Q: The target is a DUF2188 domain-containing protein from Pseudoxanthomonas, possibly just one domain of it.

Target sequence: MMTFDLFHAPAQDGLYALSINESPPLHFASRGAALSYAVKLATQRQQQGLDYAINIEGGDGRWRLFEGWRLCA

Starting nanobody, numbered sequentially: QVQLQESGGGSVQAGGSLRLSCVASGSIFSIMNFDWYRQAPGKQRELVAGINPGGGTKYGDFVKGRFTISRDNAKNTVYLQMDSLKPEDTAVYYCAAWFLSSSYSLFEYWGHGTQVTVSS

Predicted starting complex, target first:
Amino acid sequence: MMTFDLFHAPAQDGLYALSINESPPLHFASRGAALSYAVKLATQRQQQGLDYAINIEGGDGRWRLFEGWRLCA
Amino acid sequence: QVQLQESGGGSVQAGGSLRLSCVASGSIFSIMNFDWYRQAPGKQRELVAGINPGGGTKYGDFVKGRFTISRDNAKNTVYLQMDSLKPEDTAVYYCAAWFLSSSYSLFEYWGHGTQVTVSS
């Protein structure tokens, strides 16, 4: 399982953090760039038949989970 | 542009059944993931069931075999069959859809919700 966590607000330096599997976060100039990177990796995992989860924090503090799994059960 | 319309909600007695429908507009139904969520007043929205493009399904723990999600690609419709309904199932039920595009974008769509009320 590869899990992506995208926070809503930028860090103190103005960069947007993306955490992958509790690793130290990657930093991006925009929230859109961070999300695109996560989706790119998630797409590669889906093509390999591997699970992924993308967690996105909304402006209201609520998290939205997009969980991918094998296409055939 | 994808639009989702839920239907099939209503009032039933405890132990009863309802079938919710979510009709999706647009030509990309077959590649979308669909989720049913519910939200009761004063509570957070919670996942009820999900179905992927290949027909794989998942359910929230509280479902315990009482609900079944399915999809009909010919009708662009996702269903939630709800059996053995309990008063605690009372909520607005929402259909949501999402997919990952070839340009590495995540698209998400929500319906307006349908009310389900279960009387004791």

A: All structures and outcomes here are computed predictions, not measurements.

Q: What do G56P in the nanobody's CDR2 loop and S105Y in CDR3 do?

A: Together they are predicted to bind far worse. Gly56 only grazes target Trp69, and Ser105 grazes target Val39. Proline restricts the backbone and tyrosine adds bulk, so either might fit poorly, but the variant has no reliable pose to inspect.

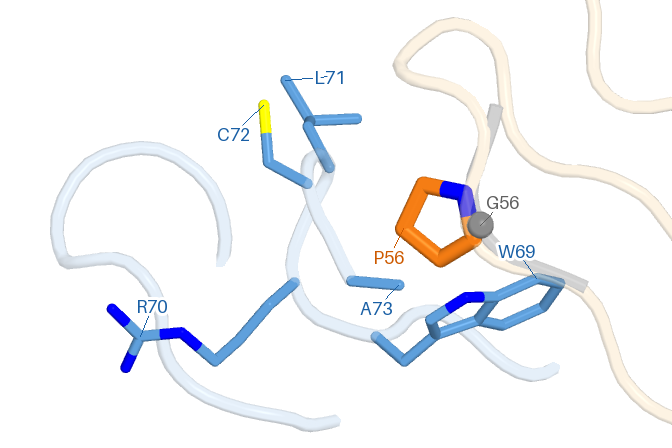
G56P overlaid on the earlier pose near target Trp69 and Leu71, with the old side chain gray, the new one orange and target residues blue. Only one of the repeated predictions is pictured each time, with dashes for its possible hydrogen bonds; some don't hold up in repeat predictions, and the text doesn't count them.

Q: And P53F and G56M in CDR2, with E108Q in CDR3?

A: Computed binding goes down sharply. Pro53 rests against target Leu71, while Glu108 lies on target Phe66 and forms a salt bridge with target Arg64. Glutamine gives up that charge and the other changes enlarge CDR2, but the new placement is too uncertain to assign blame.

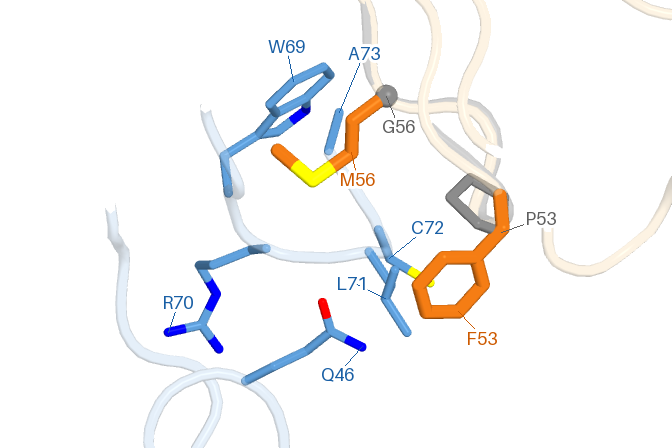
P53F and G56M overlaid on the earlier pose near target Trp69 and Leu71.

Q: What about N52A, P53N and S105N?

A: The set is computed to be strongly unfavorable, with no dependable pose. In the start, Asn52 of CDR2 touches target Trp69 and Leu71 and hydrogen-bonds to the target's Arg70 backbone. Alanine's side chain cannot make such a bond, which may contribute.

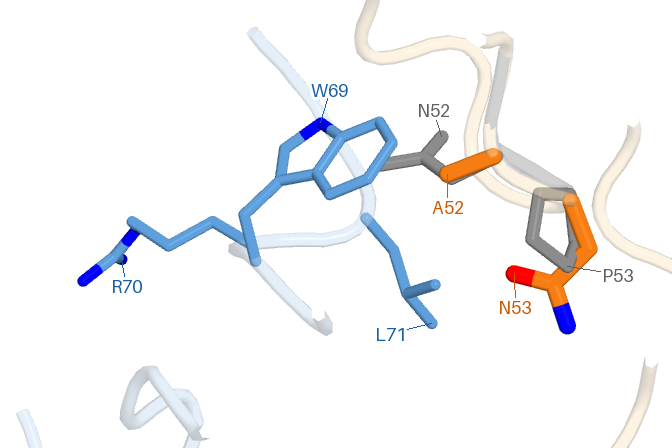
N52A and P53N overlaid on the earlier pose near target Trp69, Arg70 and Leu71.

Q: How do N52R and K58R, both in CDR2, fare?

A: The pair is predicted to bind better and becomes the working design. Arg52 keeps contact with target Trp69, leaves Leu71, and hydrogen-bonds to the backbone of Glu67 instead of Arg70. Arg58 retains lysine's contact with target Trp69 and salt bridge to Glu67, adding another to Asp51. Arginine's flat, charged tip plausibly suits this aromatic and acidic patch, though neither change is tested alone.

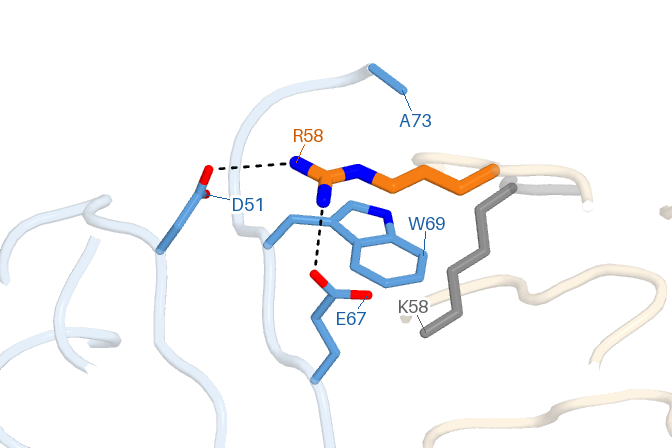
K58R with target Asp51, Glu67 and Trp69.

Q: What happens with R58W and, in CDR3, W98Y?

A: They are predicted to impair binding severely, and no trustworthy pose emerges. Tryptophan at 58 cannot form arginine's salt bridges. Trp98 lies against target Tyr52, Phe66 and Glu67, a surface that a smaller ring may cover less well.

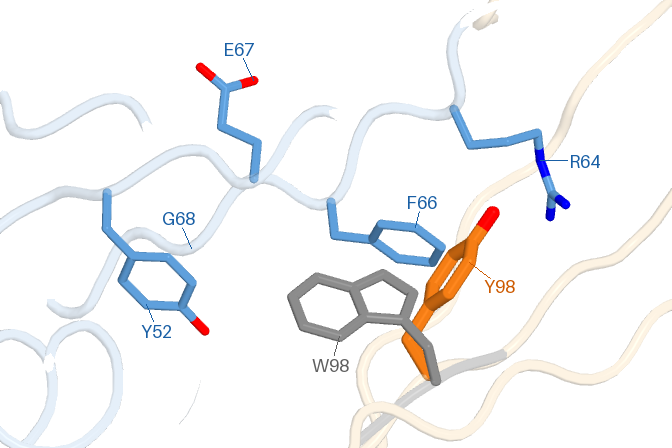
W98Y overlaid on the earlier pose near target Tyr52, Phe66 and Glu67.

Q: And Y104G with S105G in CDR3?

A: Computed binding goes up, and both glycines join the working design. Tyr104 leans on Val39 and Lys40 of the target's helix, whereas Gly104 only skims them, along with Leu35 and Ser36. Position 105 still grazes target Val39. Elsewhere, Leu100 gains target Ile54 and Leu106 gains target Val39, so a slimmer, more flexible loop may let the leucines settle in. The gain comes despite the loss of both Arg58 salt bridges and Gly56's backbone hydrogen bond to target Trp69.

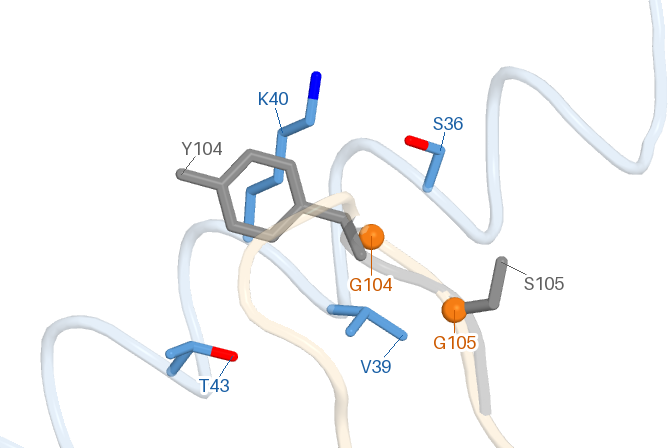
Y104G and S105G with target Ser36, Val39 and Lys40.

Q: What does R58K do alongside S101P in CDR3?

A: This variant is predicted to bind much worse. Lys58 stays on target Trp69 and restores the salt bridge to Glu67. Ser101 brushes target Val39 and Thr43, proline only Thr43. Leu100 gains a backbone hydrogen bond to target Gln46, and framework Tyr37 meets target Arg64, but Leu100 loses target Val39 and Ile54. Proline may reshape the loop, costing nonpolar contact that the additions cannot replace.

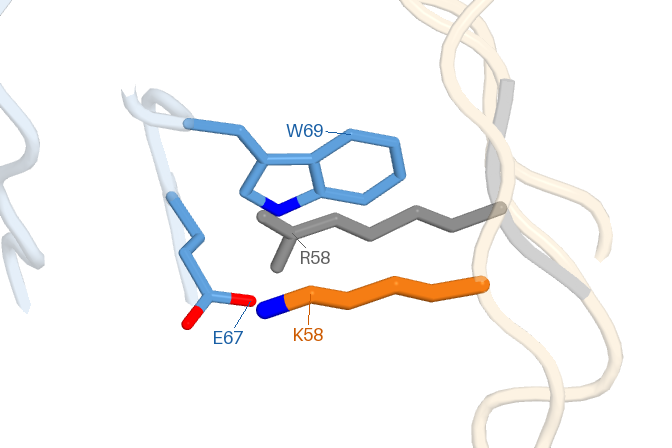
R58K with target Glu67 and Trp69.

Q: How about G50F in CDR2, with L100P and G104A?

A: The combination is computed to be very unfavorable, and its pose is unresolved. Leu100 sits among target Val39, Ala42, Tyr52 and Ile54, which proline probably cannot reach as well. Gly50, just touching target Trp69, and Gly104, beside the helix, may also lack room for side chains.

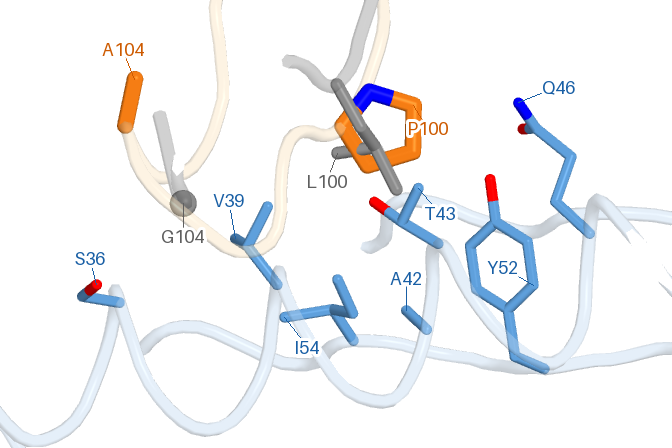
L100P and G104A overlaid on the earlier pose near target Val39, Ala42, Tyr52 and Ile54.

Q: What follows from R58E and G104Y?

A: Computed binding drops steeply, leaving no reliable pose. Glutamate replaces the arginine on target Trp69, putting negative charge near the target's Glu67, while tyrosine returns bulk beside the helix. Either repulsion or crowding could be responsible.

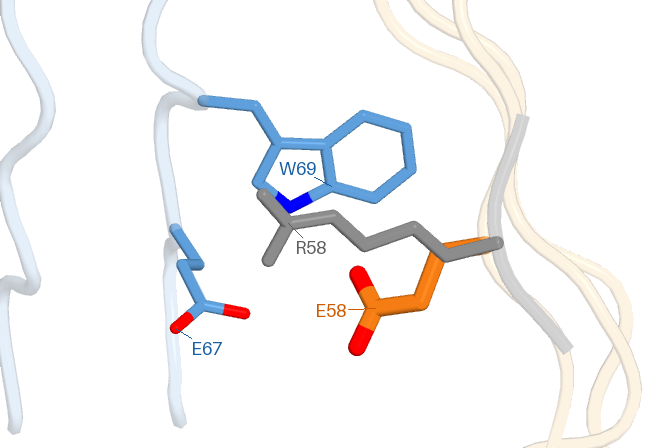
R58E overlaid on the earlier pose near target Glu67 and Trp69.

Q: And R52S, R58Y and L100N?

A: These are predicted to impair binding greatly. Both arginines on target Trp69 go, and a polar amide replaces the leucine in the hydrophobic patch around target Val39 and Ile54. Both sites may suffer, although the new contacts cannot be established.

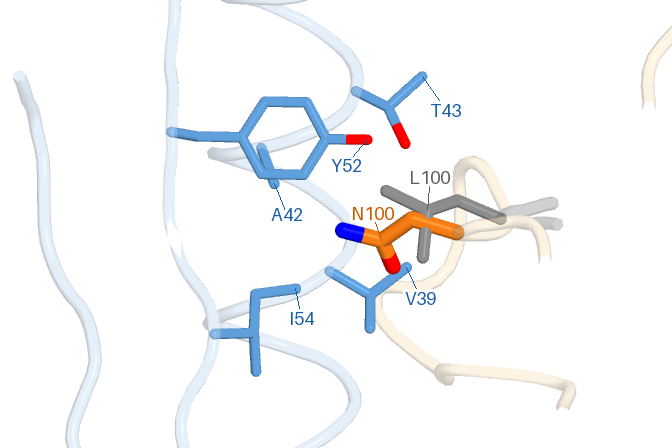
L100N overlaid on the earlier pose near target Val39, Tyr52 and Ile54.

Q: What about G56L and T57S in CDR2, plus L106I in CDR3?

A: Computed binding stays about the same, so the working design stands. Leu56 now rests on target Trp69 and Leu71, and position 57 still just brushes Trp69. Ile106 keeps leucine's contacts with target Val39 and Phe66 and adds Leu35 and Ile54, but Leu100 loses Ile54. The two CDR3 side chains may simply be sharing one hydrophobic surface differently.

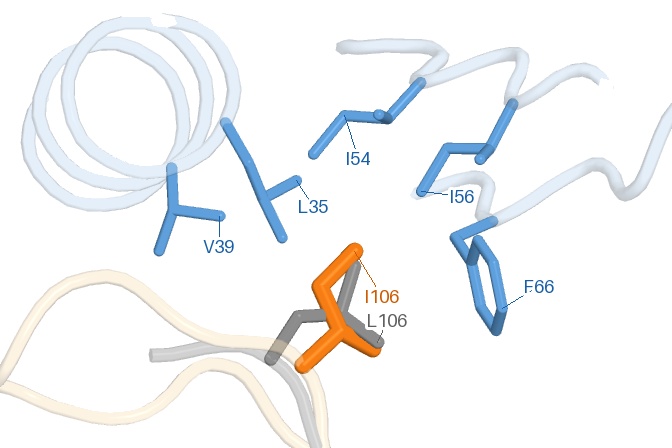
L106I with target Leu35, Val39, Ile54 and Phe66.

Q: How do L100I and L106A turn out?

A: Far worse binding is predicted, with no convincing pose. Isoleucine branches closer to the backbone than Leu100 does, and alanine probably falls short of target Val39 and Phe66, which Leu106 touches. Staying nonpolar is apparently not enough for this pair.

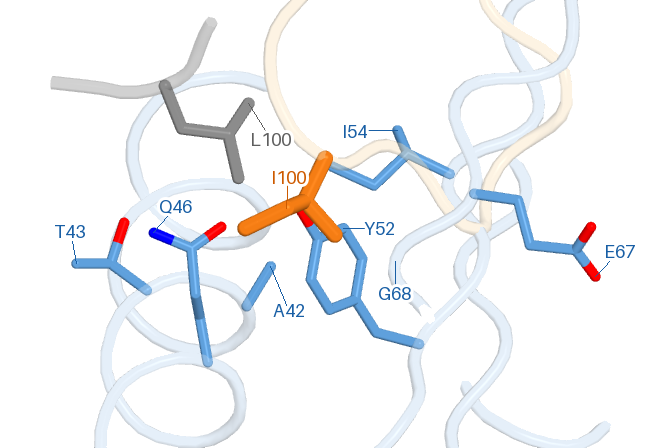
L100I overlaid on the earlier pose near target Ala42, Tyr52 and Ile54.

Q: What if R52N and R58K come with F107L in CDR3?

A: Computed binding goes down a long way. Asn52 touches target Trp69 and Leu71 but lacks arginine's hydrogen bond to the Glu67 backbone, while Lys58 regains the salt bridge to Glu67. Position 107 has no lasting target contact either way, yet Leu100 loses target Ile54 and Leu106 loses target Val39. Phe107 might support the loop's shape, though the reversions could also explain the drop.

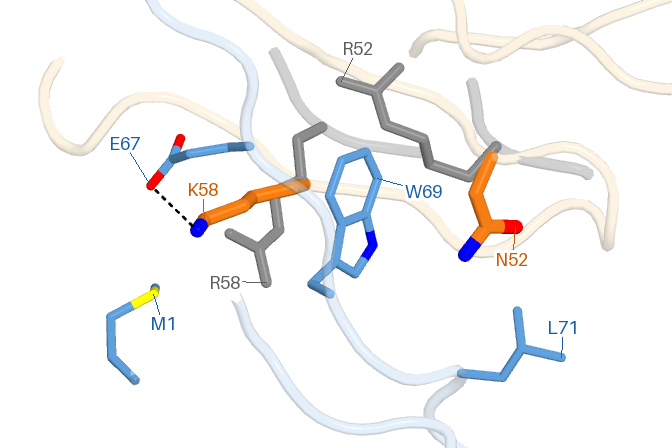
R52N and R58K with target Glu67, Trp69 and Leu71.

Q: And R52N with G104Y and E108D?

A: That trio is computed to be strongly unfavorable. Asn52 again trades the bond to target Glu67 for contact with Leu71. Tyr104 finds no stable partner, while Asp108 keeps glutamate's contacts with target Arg64 and Phe66. The pose shifts, framework Arg45 meets target Arg62, and the leucines again lose target Ile54 and Val39, suggesting a less snug CDR3.

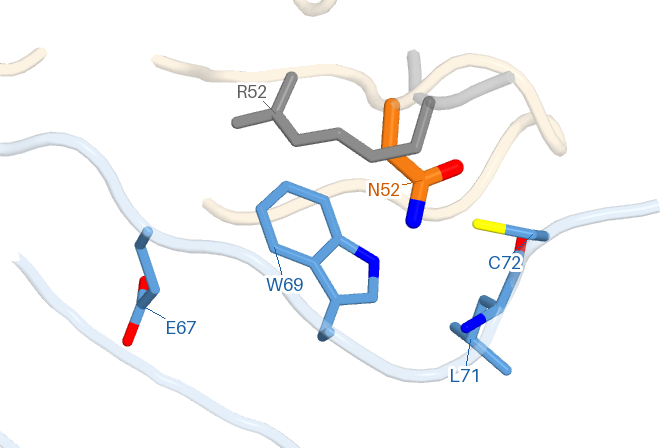
R52N with target Glu67, Trp69 and Leu71.

Q: What comes of I51Y in CDR2 and L106T?

A: They are predicted to bind far worse, and the placement is uncertain. Ile51 only grazes target Trp69, so tyrosine might act through the nanobody's own fold. Threonine at 106 is shorter and more polar than leucine, probably a poor match for target Val39 and Phe66.

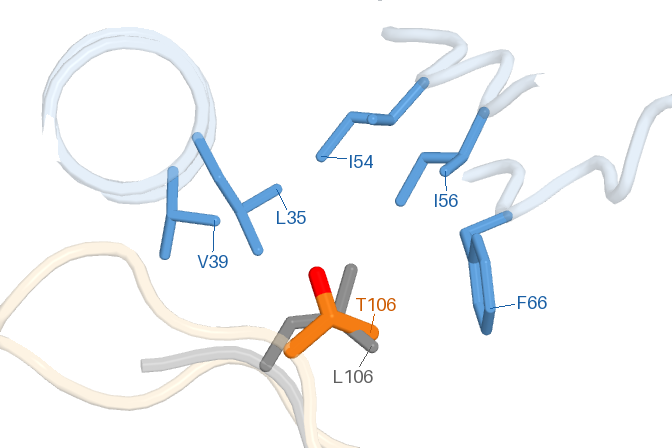
L106T overlaid on the earlier pose near target Val39 and Phe66.

Q: What about G104F and L106Q?

A: Computed binding falls heavily, again without a dependable pose. Phenylalanine adds a ring where glycine skims the target's helix, and glutamine brings a polar tip to target Val39 and Phe66. Either could unseat CDR3.

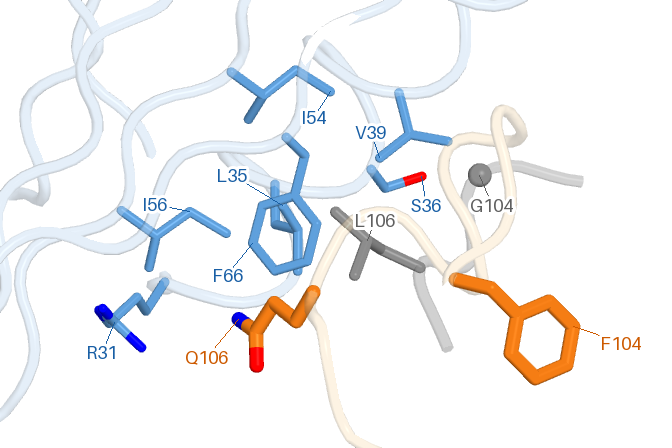
G104F and L106Q overlaid on the earlier pose near target Leu35, Val39 and Phe66.

Q: And R58Q with L100Y?

A: The pair is predicted to impair binding badly. Glutamine removes the positive charge beside target Trp69, and tyrosine may be too large for Leu100's niche among target Val39, Ala42, Tyr52 and Ile54. No reliable pose is available to check either idea.

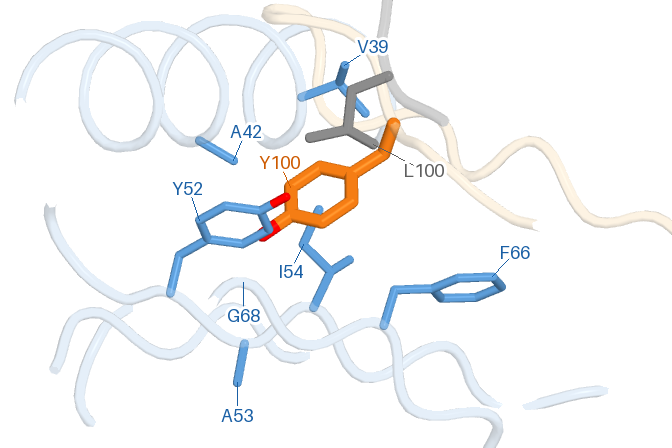
L100Y overlaid on the earlier pose near target Val39, Ala42, Tyr52 and Ile54.

Q: What do G104Y and E108D do with Arg52 left in place?

A: They are still computed to be very unfavorable, so the earlier drop does not require R52N. Asp108 holds target Arg64 and Phe66, and Arg58 regains its salt bridge to target Glu67. However, Tyr104 has no lasting contact and Leu106 loses target Val39. Tyrosine may hold the loop off the helix, though the shorter aspartate could contribute too.

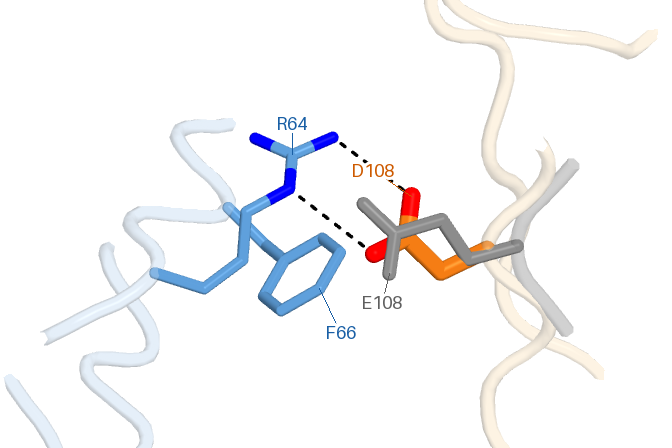
E108D with target Arg64 and Phe66.

Q: How do I28T in CDR1, G54R in CDR2 and S101T fare?

A: They are predicted to improve binding, and all three enter the working design. Arg54 reaches target Leu71, where glycine had no steady contact. Thr101 brushes target Val39 and Thr43 as serine did, and neighboring Leu100 swaps target Ala42 for Thr43. Position 28 makes no lasting target contact before or after. The added Leu71 contact may help, but no change is isolated.

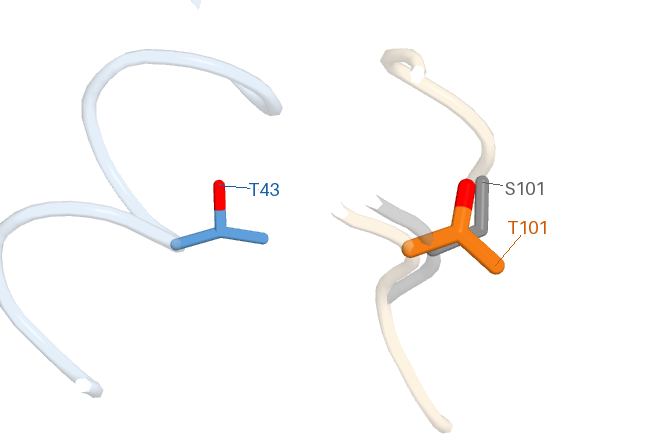
S101T with target Thr43.

Q: Which design is best overall?

A: This latest one, carrying I28T, N52R, G54R, K58R, S101T, Y104G and S105G. It is predicted to bind far better than the start, with a confidently modelled interface.

Final sequence: QVQLQESGGGSVQAGGSLRLSCVASGSTFSIMNFDWYRQAPGKQRELVAGIRPRGGTRYGDFVKGRFTISRDNAKNTVYLQMDSLKPEDTAVYYCAAWFLTSSGGLFEYWGHGTQVTVSS

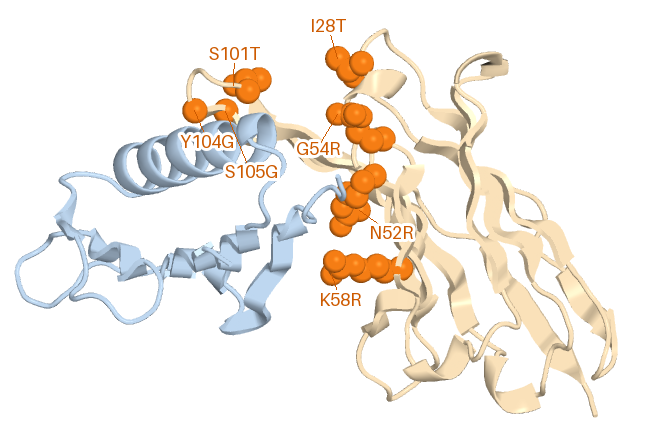
The final complex, with the target pale blue, the nanobody pale orange and side chains that differ from the start as orange spheres.

Q: What does this target want from a binder?

A: The predictions favor hydrophobic CDR3 side chains of the proper size: Trp98 against target Tyr52, Phe66 and Glu67; Leu100 against target Val39, Thr43, Tyr52 and Ile54; and Leu106 against target Val39 and Phe66, where isoleucine also appears tolerated. Glycines at 104 and 105 seem to help these settle, and Glu108 adds contact with target Phe66.

In CDR2 they favor arginines, with 52 and 58 on target Trp69, 52 also bonding to the target's Glu67 backbone, and 54 on target Leu71.

They argue against polar, shortened or oversized replacements for the two leucines, bulk at 104, proline at 100 or 101, and trading nonpolar contact for a salt bridge. Because every round combines changes, these preferences remain inferences about individual positions.